The target is a sigma factor from Clostridium; the sequence shown may be a single domain of it.

Target sequence: MAYSKYYYKKAEEMLSEYTMLQSEIKNLELDIEESEKEYKGCGAIAYEERTSSTNAFNSSVENEMLSRRKRMDSLVDLKRSKEIRVERINNALEVLNNKEIRIIELKFFSERKKSWTNVSRKIDMCEAWCRKLKDRAIEKMIPILFVFEVSSEKVAKK

Starting design, an 89-residue minibinder: MSRRRRHLLREIVKLAKFIAALAAEIAARKDSNNPDPETDEELWEDLKDLLQMLRETVNEFIDELNGDSGGGGPHRRPRPRRRRRRRDQ

Computed backbone of the complex, before any changes:
């Protein structure tokens, strides 16, 4: 084992979250689209109210527009944060060979989390070998996923 | 036969089948005259790892056969893992 167990556990956690992150990004895209419609609607109301309302009413509409803008900005920031996490995983996957990619996909990326029994049956390999390939794959991914930390900790190599 | 014996035996069969298929692939690539040294090295590394895994699994199975003979053997006692005596005589 070339790295501390912390990195192996952290990498597996990231892989387990991968498909959930992709689904969350899709829903955030919908939330942003809905927020844009509300903001445009609020702007239309603010224009109409400005032509016929008092200063107190105008201040209330302005506060609502600022709140909706802040919500939209928070959604965009959250979506980008999740996209960055997915992109980091994608970069790490590029160092794997076809067998290693297939194991990671079956174990971590399928719609249902698969047992090692199911993974081994799908690729017609024994469970012990599937686990070995998973460990090799994660070991290759660690220096990419944690490039700053590993560069700072070159002494942890065994 | 115990559940552990059946499990180990199934693992041995799977490993042996896969090792044989991998060895045949390596031999076929040697005959093809189309060298791909990166793929060849990966296949050799895989074969080495699989052979090591088979050795470990076979050792566990042999240990089970020697230690789990109660179902078919004359006697069987659990052996606590004490310091091994040297084989003096």
């Amino acid at each position: 084992m070339a790295y501390s167990k912390y990195y192996y556990k952290k990498a597996e956690e990231m892989l387990s979250e991968y498909t959930m992150l992709q689904s969350e990004i899709k829903n955030l895209e919908l939330d942003i689209e809905e927020s844009e419609k509300e903001y445009k609607g609020c702007g239309a109301i603010a224009y109409e109210e400005r032509t016929s309302s008092t200063n107190a009413f105008n201040s209330s509409v302005e506060n609502e527009m600022l709140s909706r803008r802040k919500r939209m900005d928070s959604l965009v920031d959250l979506k980008r944060s999740k996209e960055i996490r997915v992109e980091r995983i994608n970069n790490a996957l590029e160092v794997l060979n076809n067998k290693e990619i297939r194991i990671i996909e079956l174990k971590f990326f399928s719609e249902r989390k698969k047992s090692w029994t199911n993974v081994s049956r799908k690729i017609d390999m024994c469970e012990a070998w599937c686990r070995k390939l998973k460990d090799r794959a994660i070991e290759k991914m660690i220096p990419i996923l944690f490039v700053f930390e590993v560069s700072s900790e070159k002494v942890a190599k065994k | 036969m115990s559940r552990r014996r059946r499990h180990l035996l199934r693992e041995i069969v799977k490993l042996a089948k896969f090792i044989a298929a991998l060895a045949a692939e390596i031999a076929a690539r040697k005959d093809s005259n189309n060298p791909d040294p990166e793929t060849d090295e990966e296949l050799w590394e895989d074969l080495k790892d699989l052979l090591q895994m088979l050795r470990e699994t076979v050792n566990e199975f042999i240990d089970e056969l020697n230690g789990d003979s109660g179902g078919g053997g004359p006697h069987r006692r659990p052996r606590p893992r004490r310091r091994r005596r040297r084989r003096d005589q």

Every pose, contact and ranking below was computed from modelled structures, not measured, so each effect on binding is a prediction.

## Variant 1: Leu15Tyr + Glu42Met + Leu50Ile

This variant changed Leu15 on the binder's helix 1 and Glu42 and Leu50 on its helix 2. It scored below the starting design, which remained the working design. Neither version gave a pose the model could trust, so no contact can be assigned to any of the three residues, before or after. Tyr15 is bulkier and more polar than Leu, Met42 gives up a negative charge, and Ile50 only reshapes a nonpolar side chain. Which of these mattered cannot be told from the contacts.

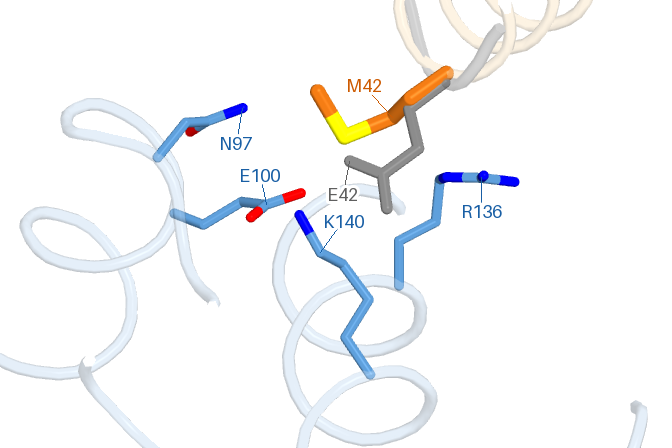
Glu42Met, with the earlier binder laid onto the variant's pose: old side chain gray, new one orange, and target residues Asn97, Glu100, Arg136 and Lys140 blue. Dashes in these pictures mark polar contacts in a single prediction; a bond that most other predictions lack is treated as absent in the text.

## Variant 2: Glu60Val + Arg85Tyr

Here Glu60, late in helix 2, became Val, and Arg85, in the loop near the C-terminus, became Tyr. The variant scored level with the working design, which stayed as it was. Two charges of opposite sign were removed, one from each site. The docking was still uncertain on both sides of the comparison, so the contacts cannot say why this made no difference.

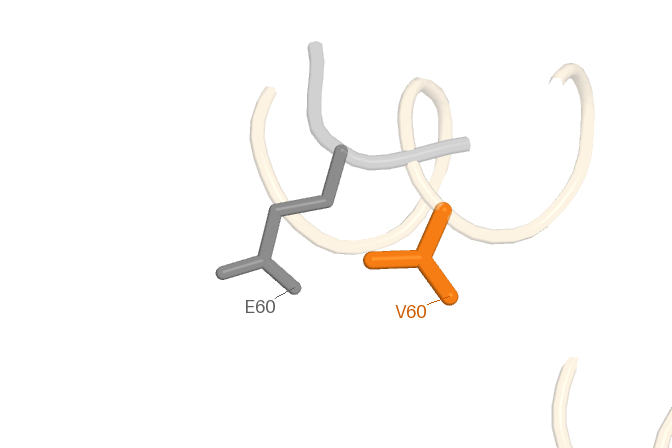
Glu60Val on the binder, with no target residue close enough to be drawn.

## Variant 3: Met53Ile

A single change on helix 2 replaced Met53 with Ile. Predicted affinity rose by a large margin, and the variant became the working design. Met53 had belonged to a binder without a dependable pose; Ile53 sat in a confident one, packed against the target's Ala128, Trp129 and Lys132. Both side chains are nonpolar, so greasiness alone does not account for the gain. Ile is the more compact and less flexible of the two, which may suit this surface better.

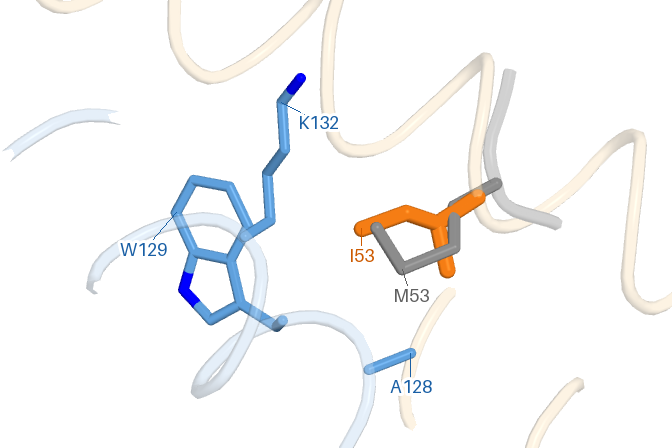
Met53Ile beside target residues Ala128, Trp129 and Lys132.

## Variant 4: Leu15Arg + Asp49Glu + Leu50Val

One change fell on helix 1 and two on helix 2. The variant scored far below the working design, which was kept. In the working design, Leu15 packed against target Cys126, Leu50 against Trp129, and Asp49 against Trp129 and Lys132 while forming a salt bridge with Arg136. With the three changes, the confident pose was gone. Arg15 puts a charge where a nonpolar side chain had been packed, a likely handicap, but Glu49 keeps its negative charge and Val50 stays nonpolar. The three effects cannot be separated.

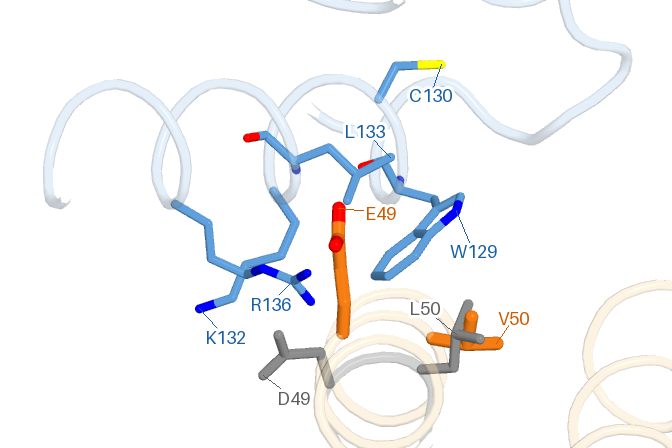
Asp49Glu and Leu50Val, with the variant laid onto the earlier design's pose, near target residues Trp129, Cys130, Lys132, Leu133 and Arg136.

## Variant 5: Glu45Gln + Leu50Phe + Ile53Met

All three changes were on helix 2, and the last restored the starting residue at position 53. Predicted affinity fell steeply, and the working design stood. Before the changes, Glu45 packed against target Arg136 and formed a salt bridge with it, Leu50 packed on Trp129, and Ile53 covered Ala128, Trp129 and Lys132. Afterwards no reliable pose remained. Losing Ile53 probably contributed, since variant 3 had tested that same exchange alone in the other direction. The shares of Gln45, which is uncharged, and the bulkier Phe50 remain unknown.

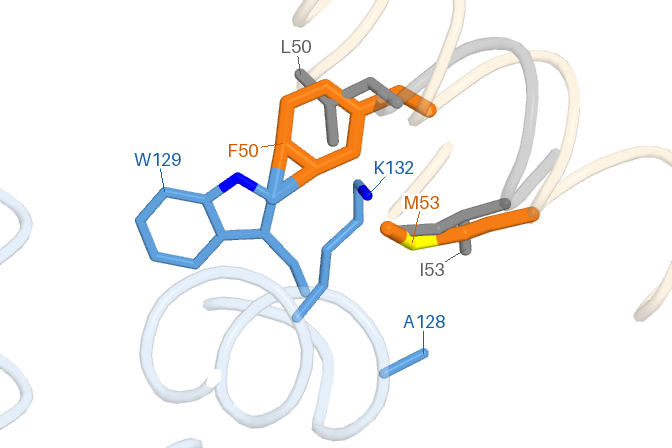
Leu50Phe and Ile53Met near target residues Ala128, Trp129 and Lys132.

## Variant 6: His75Arg

His75, in the binder's C-terminal loop, was replaced by Arg. The variant scored level with the working design, which did not change. Neither side chain kept a lasting contact with the target. A stronger positive charge probably has little to act on at a site this far from the interface.

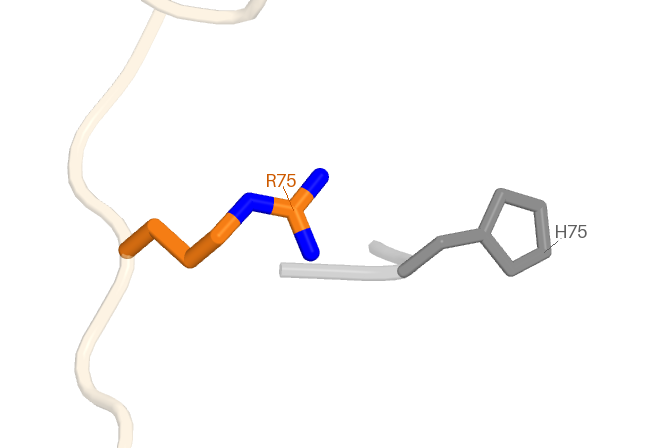
His75Arg, with the earlier binder laid onto the variant's pose and no target residue close enough to be drawn.

## Variant 7: Lys14Leu + Phe18Ser

Two positions one turn apart on helix 1 changed together. The variant scored above the working design and replaced it. Lys14 had made no steady contact, whereas Leu14 packed against the target's Asp124, Met125 and Cys126. Phe18 had packed on Met125; the small, polar Ser18 only grazed Met125 and Trp129. Nearby, the binder's Arg10 gained a hydrogen bond to Ser120, though it also came close to the like-charged Arg121, and Glu11 gained a hydrogen bond to the backbone of Glu127. The new nonpolar contact at position 14 is a plausible source of the gain, but the pair was not tested apart.

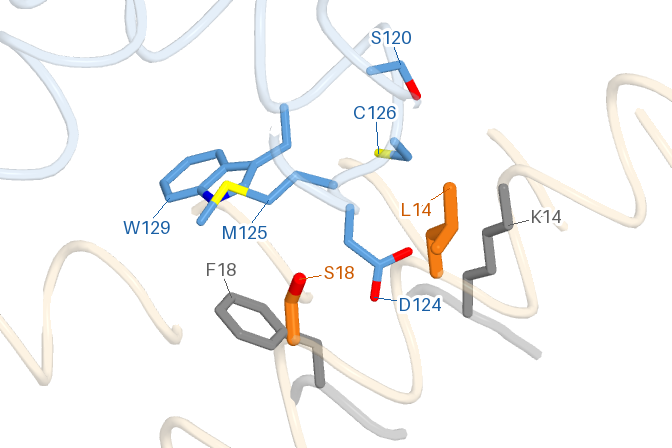
Lys14Leu and Phe18Ser near target residues Ser120, Asp124, Met125, Cys126 and Trp129.

## Variant 8: Glu45Gln

This variant tested Glu45Gln on helix 2 by itself. It scored level with the working design, which was retained. In the pose adopted since variant 7, Glu45 no longer held a steady contact with the target, and Gln45 made none either. With no salt bridge there to lose, removing the charge would be expected to cost little.

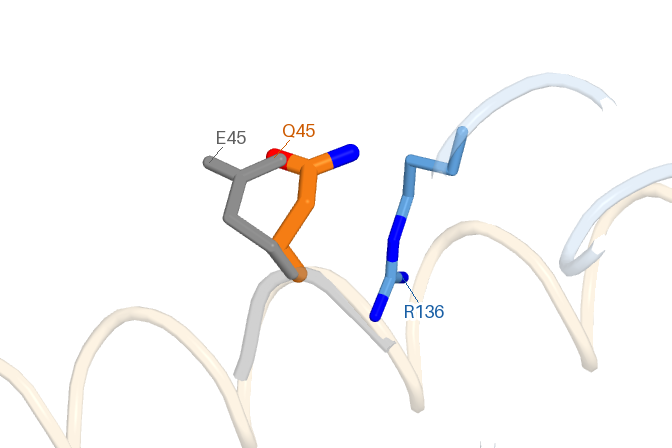
Glu45Gln, with target residue Arg136 drawn.

## Variant 9: Leu14Met + Glu42Tyr

Leu14 on helix 1 became Met, and Glu42 on helix 2 became Tyr. Predicted affinity held steady, and the working design was kept. Met14 packed on the same three target residues as Leu14: Asp124, Met125 and Cys126. Glu42 had hydrogen-bonded to Asn97 and paired with Lys140, but lay close to the like-charged Glu100; Tyr42 simply packed on Asn97. Arg10 lost both its hydrogen bond to Ser120 and its crowding against Arg121. Favorable and unfavorable contacts disappeared together, which may be why the balance barely moved.

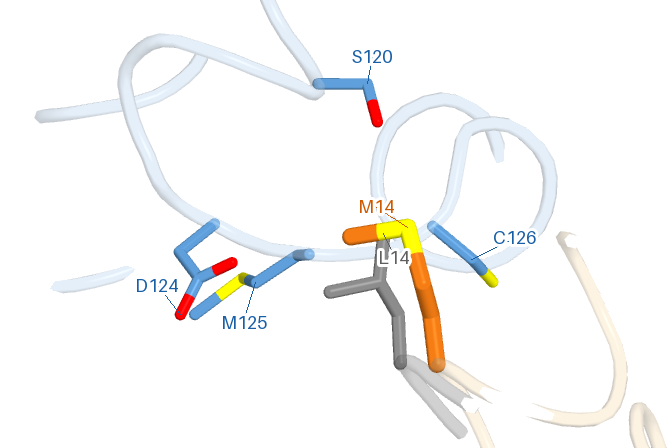
Leu14Met near target residues Ser120, Asp124, Met125 and Cys126.

## Variant 10: Glu11Gln + His75Asp

Glu11 on helix 1 became Gln, and His75 in the C-terminal loop became Asp. The two designs scored about equally, and the working design went on unchanged. Glu11 packed against target Cys126 and Glu127 and hydrogen-bonded to the backbone of Glu127, whose own negative charge lay nearby. Gln11 kept that hydrogen bond and the packing on Cys126. Position 75 had no steady contact in either form, while the binder's Asp46 lost a salt bridge with Lys99. Since Gln can still hydrogen-bond, the negative charge at position 11 may be dispensable.

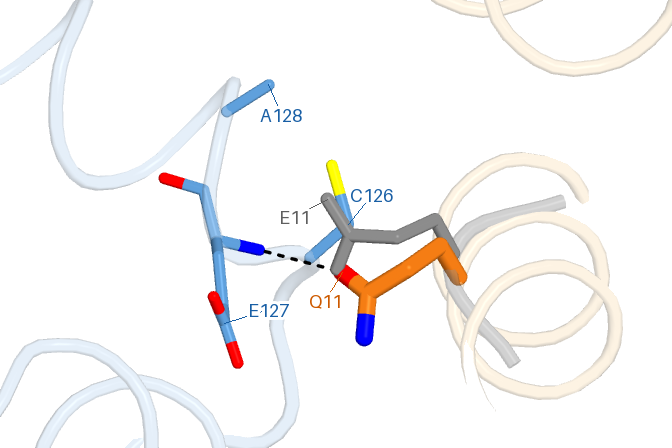
Glu11Gln near target residues Cys126, Glu127 and Ala128.

## Variant 11: Leu14Asp + Glu45Asp

Leu14 on helix 1 and Glu45 on helix 2 both became Asp. The variant scored far below the working design, which stayed in place. Asp14 kept only the packing on Cys126, losing Asp124 and Met125, and the whole pose shifted. Arg10 lost its contacts with Ser120 and Arg121, and Glu11 its packing on Cys126. Position 45 made no steady contact before or after. A negative charge in a nonpolar contact, close to the target's own Asp124, is the likeliest problem.

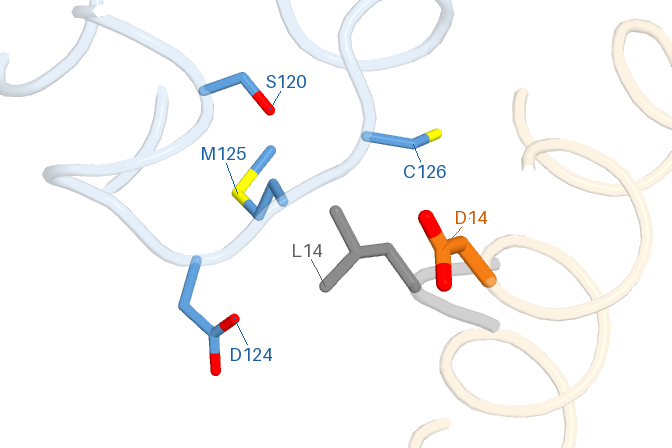
Leu14Asp near target residues Ser120, Asp124, Met125 and Cys126.

## Variant 12: Glu11Ala + Leu50Met

Glu11 on helix 1 was cut back to Ala, and Leu50 on helix 2 became Met. Predicted affinity fell, and the working design was not replaced. Ala11 lost the hydrogen bond to the backbone of Glu127 and kept only a faint touch on Cys126. Met50 still packed on Trp129, as Leu50 had. The contacts therefore point towards position 11, where Ala is too short and nonpolar to replace what Glu did, though the two changes were never separated.

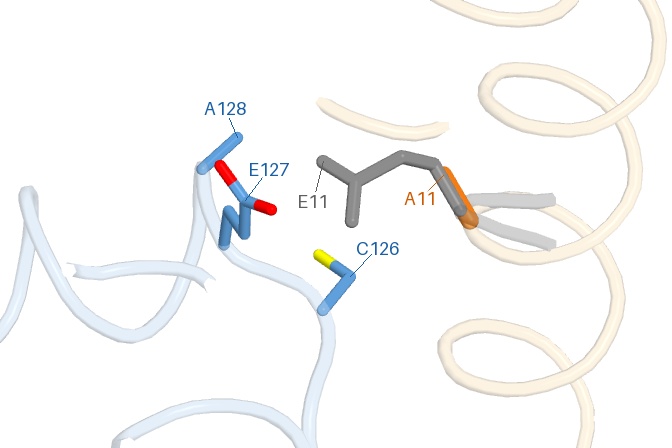
Glu11Ala near target residues Cys126, Glu127 and Ala128.

## Variant 13: His7Asn + Leu14Ala

Both changes lay on helix 1. The variant scored far below the working design, which was carried on. His7 had only brushed target Glu127, and Asn7 made no steady contact. Ala14 still reached Asp124, Met125 and Cys126, but only lightly. Arg10's hydrogen bond to Ser120 went too, as did Glu11's packing on Cys126 and its hydrogen bond to the backbone of Glu127. Ala14 is nonpolar but probably too small to fill the space Leu occupied.

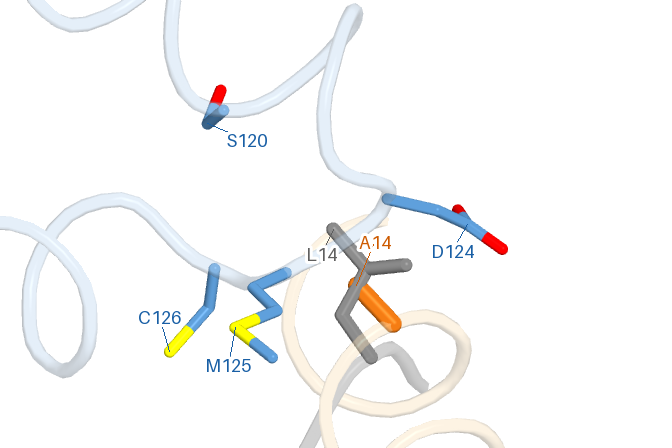
Leu14Ala near target residues Ser120, Asp124, Met125 and Cys126.

## Variant 14: Glu11Arg + Asp46Lys + Leu50Phe

This variant reversed the charge at Glu11 on helix 1 and Asp46 on helix 2, and enlarged Leu50. Predicted affinity dropped sharply, leaving the working design in place. Asp46 had formed salt bridges with target Lys99 and Arg136 and packed on Trp129, where Leu50 also packed; Glu11 had held Cys126 and Glu127. None of this survived in a trustworthy pose. Lys46 would be expected to repel the two basic residues that Asp46 had paired with, but the three changes cannot be ranked.

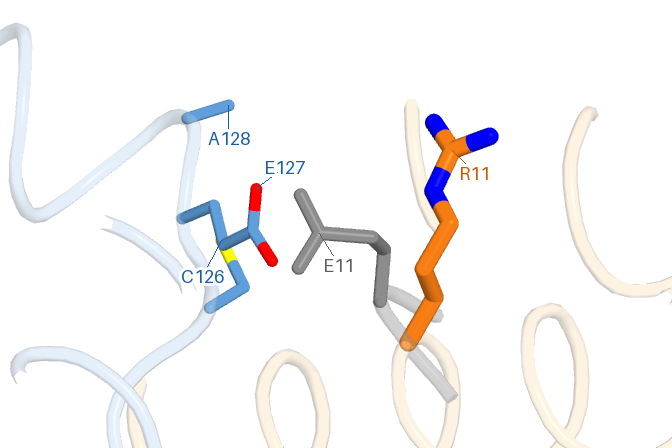
Glu11Arg, with the variant laid onto the earlier design's pose, near target residues Cys126, Glu127 and Ala128.

## Variant 15: Arg10Thr

Arg10 on helix 1 was replaced, alone, by Thr. The result was level with the working design, which was kept. Arg10 had hydrogen-bonded to Ser120 while sitting close to the like-charged Arg121; Thr10 made no steady contact. Losing a helpful contact and an unhelpful one together may have cancelled out.

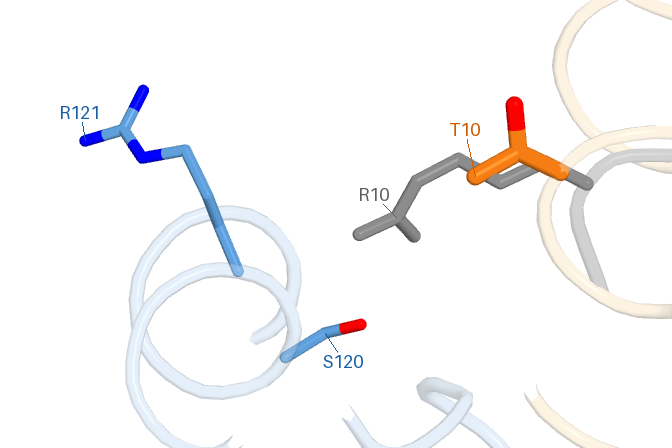
Arg10Thr near target residues Ser120 and Arg121.

## Variant 16: His7Tyr + Glu42Asp + Leu43Phe

One change was on helix 1 and two were on helix 2. The variant scored above the working design and took its place. Tyr7 packed against target Glu127 and hydrogen-bonded to it, where His7 had barely made contact. Asp42 gave up the hydrogen bond to Asn97, the salt bridge with Lys140 and the crowding against Glu100, keeping a light touch on Asn97. Position 43 had no steady contact in either form. Glu45 regained its packing and salt bridge with Arg136. Tyr7, larger and able to hydrogen-bond, may have helped, but the three changes were not separated.

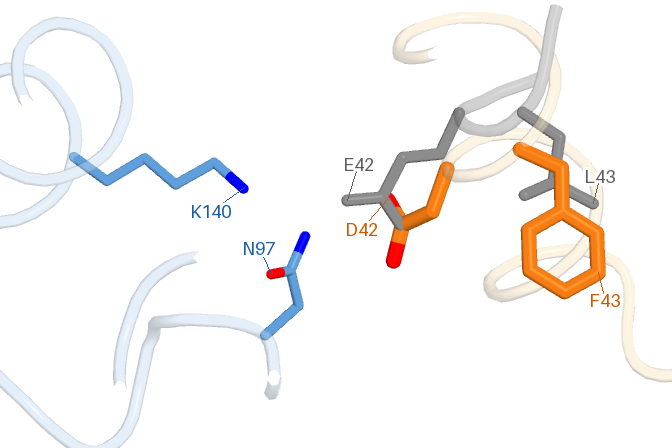
Glu42Asp and Leu43Phe, with target residues Asn97 and Lys140 drawn.

## Variant 17: Pro37Asp + Arg83Gln

Pro37, at the start of helix 2, became Asp, and Arg83, in the C-terminal loop, became Gln. Scores were level, and the working design was unchanged. None of the four side chains made a steady contact with the target. Changes in charge probably matter little at sites this remote.

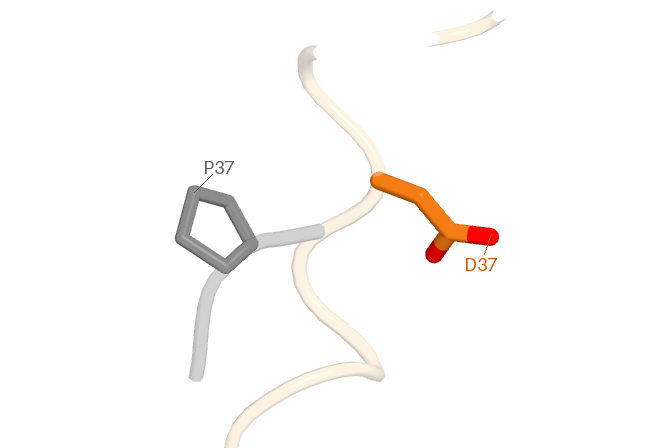
Pro37Asp, with the earlier binder laid onto the variant's pose and no target residue close enough to be drawn.

## Variant 18: Arg10Glu + Leu14Ile

Both changes were on helix 1. The variant scored far below the working design, which was retained. Glu10 made no steady contact, although its charge is opposite to that of nearby Arg121. Ile14 kept Met125 and Cys126 but lost Asp124. Tyr7 lost its packing and hydrogen bond with Glu127, and Glu11 its packing there, while Glu45 gained a salt bridge with Lys140 but came close to Glu100. Ile is as nonpolar as Leu but shaped differently, so shape may matter at position 14; the contacts do not settle how much Glu10 contributed.

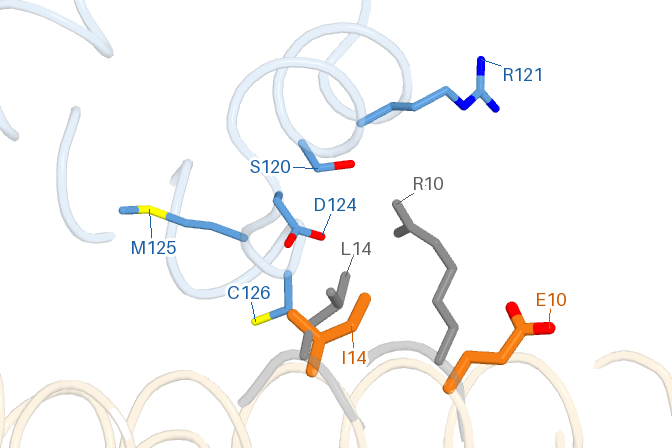
Arg10Glu and Leu14Ile near target residues Ser120, Arg121, Asp124, Met125 and Cys126.

## The best design

The best design overall was variant 16, which carries His7Tyr, Lys14Leu, Phe18Ser, Glu42Asp, Leu43Phe and Met53Ile. It scored far above the starting design, with a confident predicted interface.

Best design: MSRRRRYLLREIVLLAKSIAALAAEIAARKDSNNPDPETDEDFWEDLKDLLQILRETVNEFIDELNGDSGGGGPHRRPRPRRRRRRRDQ

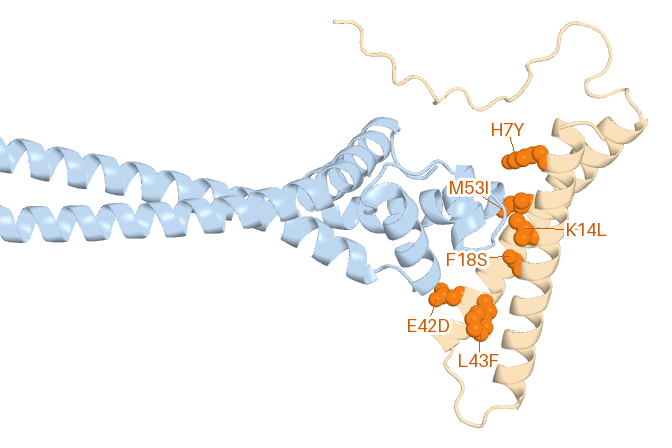
The whole complex, target pale blue and binder pale orange, with the side chains that differ from the starting design shown as orange spheres.

## What this target wants from a binder

The predictions favor two binder helices that combine nonpolar packing with well-placed acids. On helix 2, position 53 has the clearest evidence: Ile was far better than Met when tested alone, packing on Ala128, Trp129 and Lys132. Leu50 packs beside it on Trp129. Ile, Val, Phe and Met there all appeared in variants that lost, but always with other changes, so keeping Leu is the cautious choice.

On helix 1, position 14 favors a nonpolar side chain of good length against Asp124, Met125 and Cys126. Leu and Met served about equally, while the variants with Ala, Asp or Ile fell far behind, each with a second change. Leu15 adds packing on Cys126. Position 11 wants a side chain that can hydrogen-bond to the backbone of Glu127; Glu and Gln both managed it. Tyr7 is a promising partner for Glu127.

The target's basic residues call for acids on helix 2: Asp46 pairs with Lys99 and Arg136, and Asp49 and Glu45 with Arg136. Position 45 is the least certain, as its contact came and went. Lys17 on helix 1 does the reverse, pairing with the target's Asp124.

What to avoid is charge in the nonpolar contacts, and probably basic side chains facing Lys99 and Arg136. Arg10 can give way to Thr at no predicted cost, and the changes tried in the C-terminal loop made little difference, so effort is better spent on the two helix faces.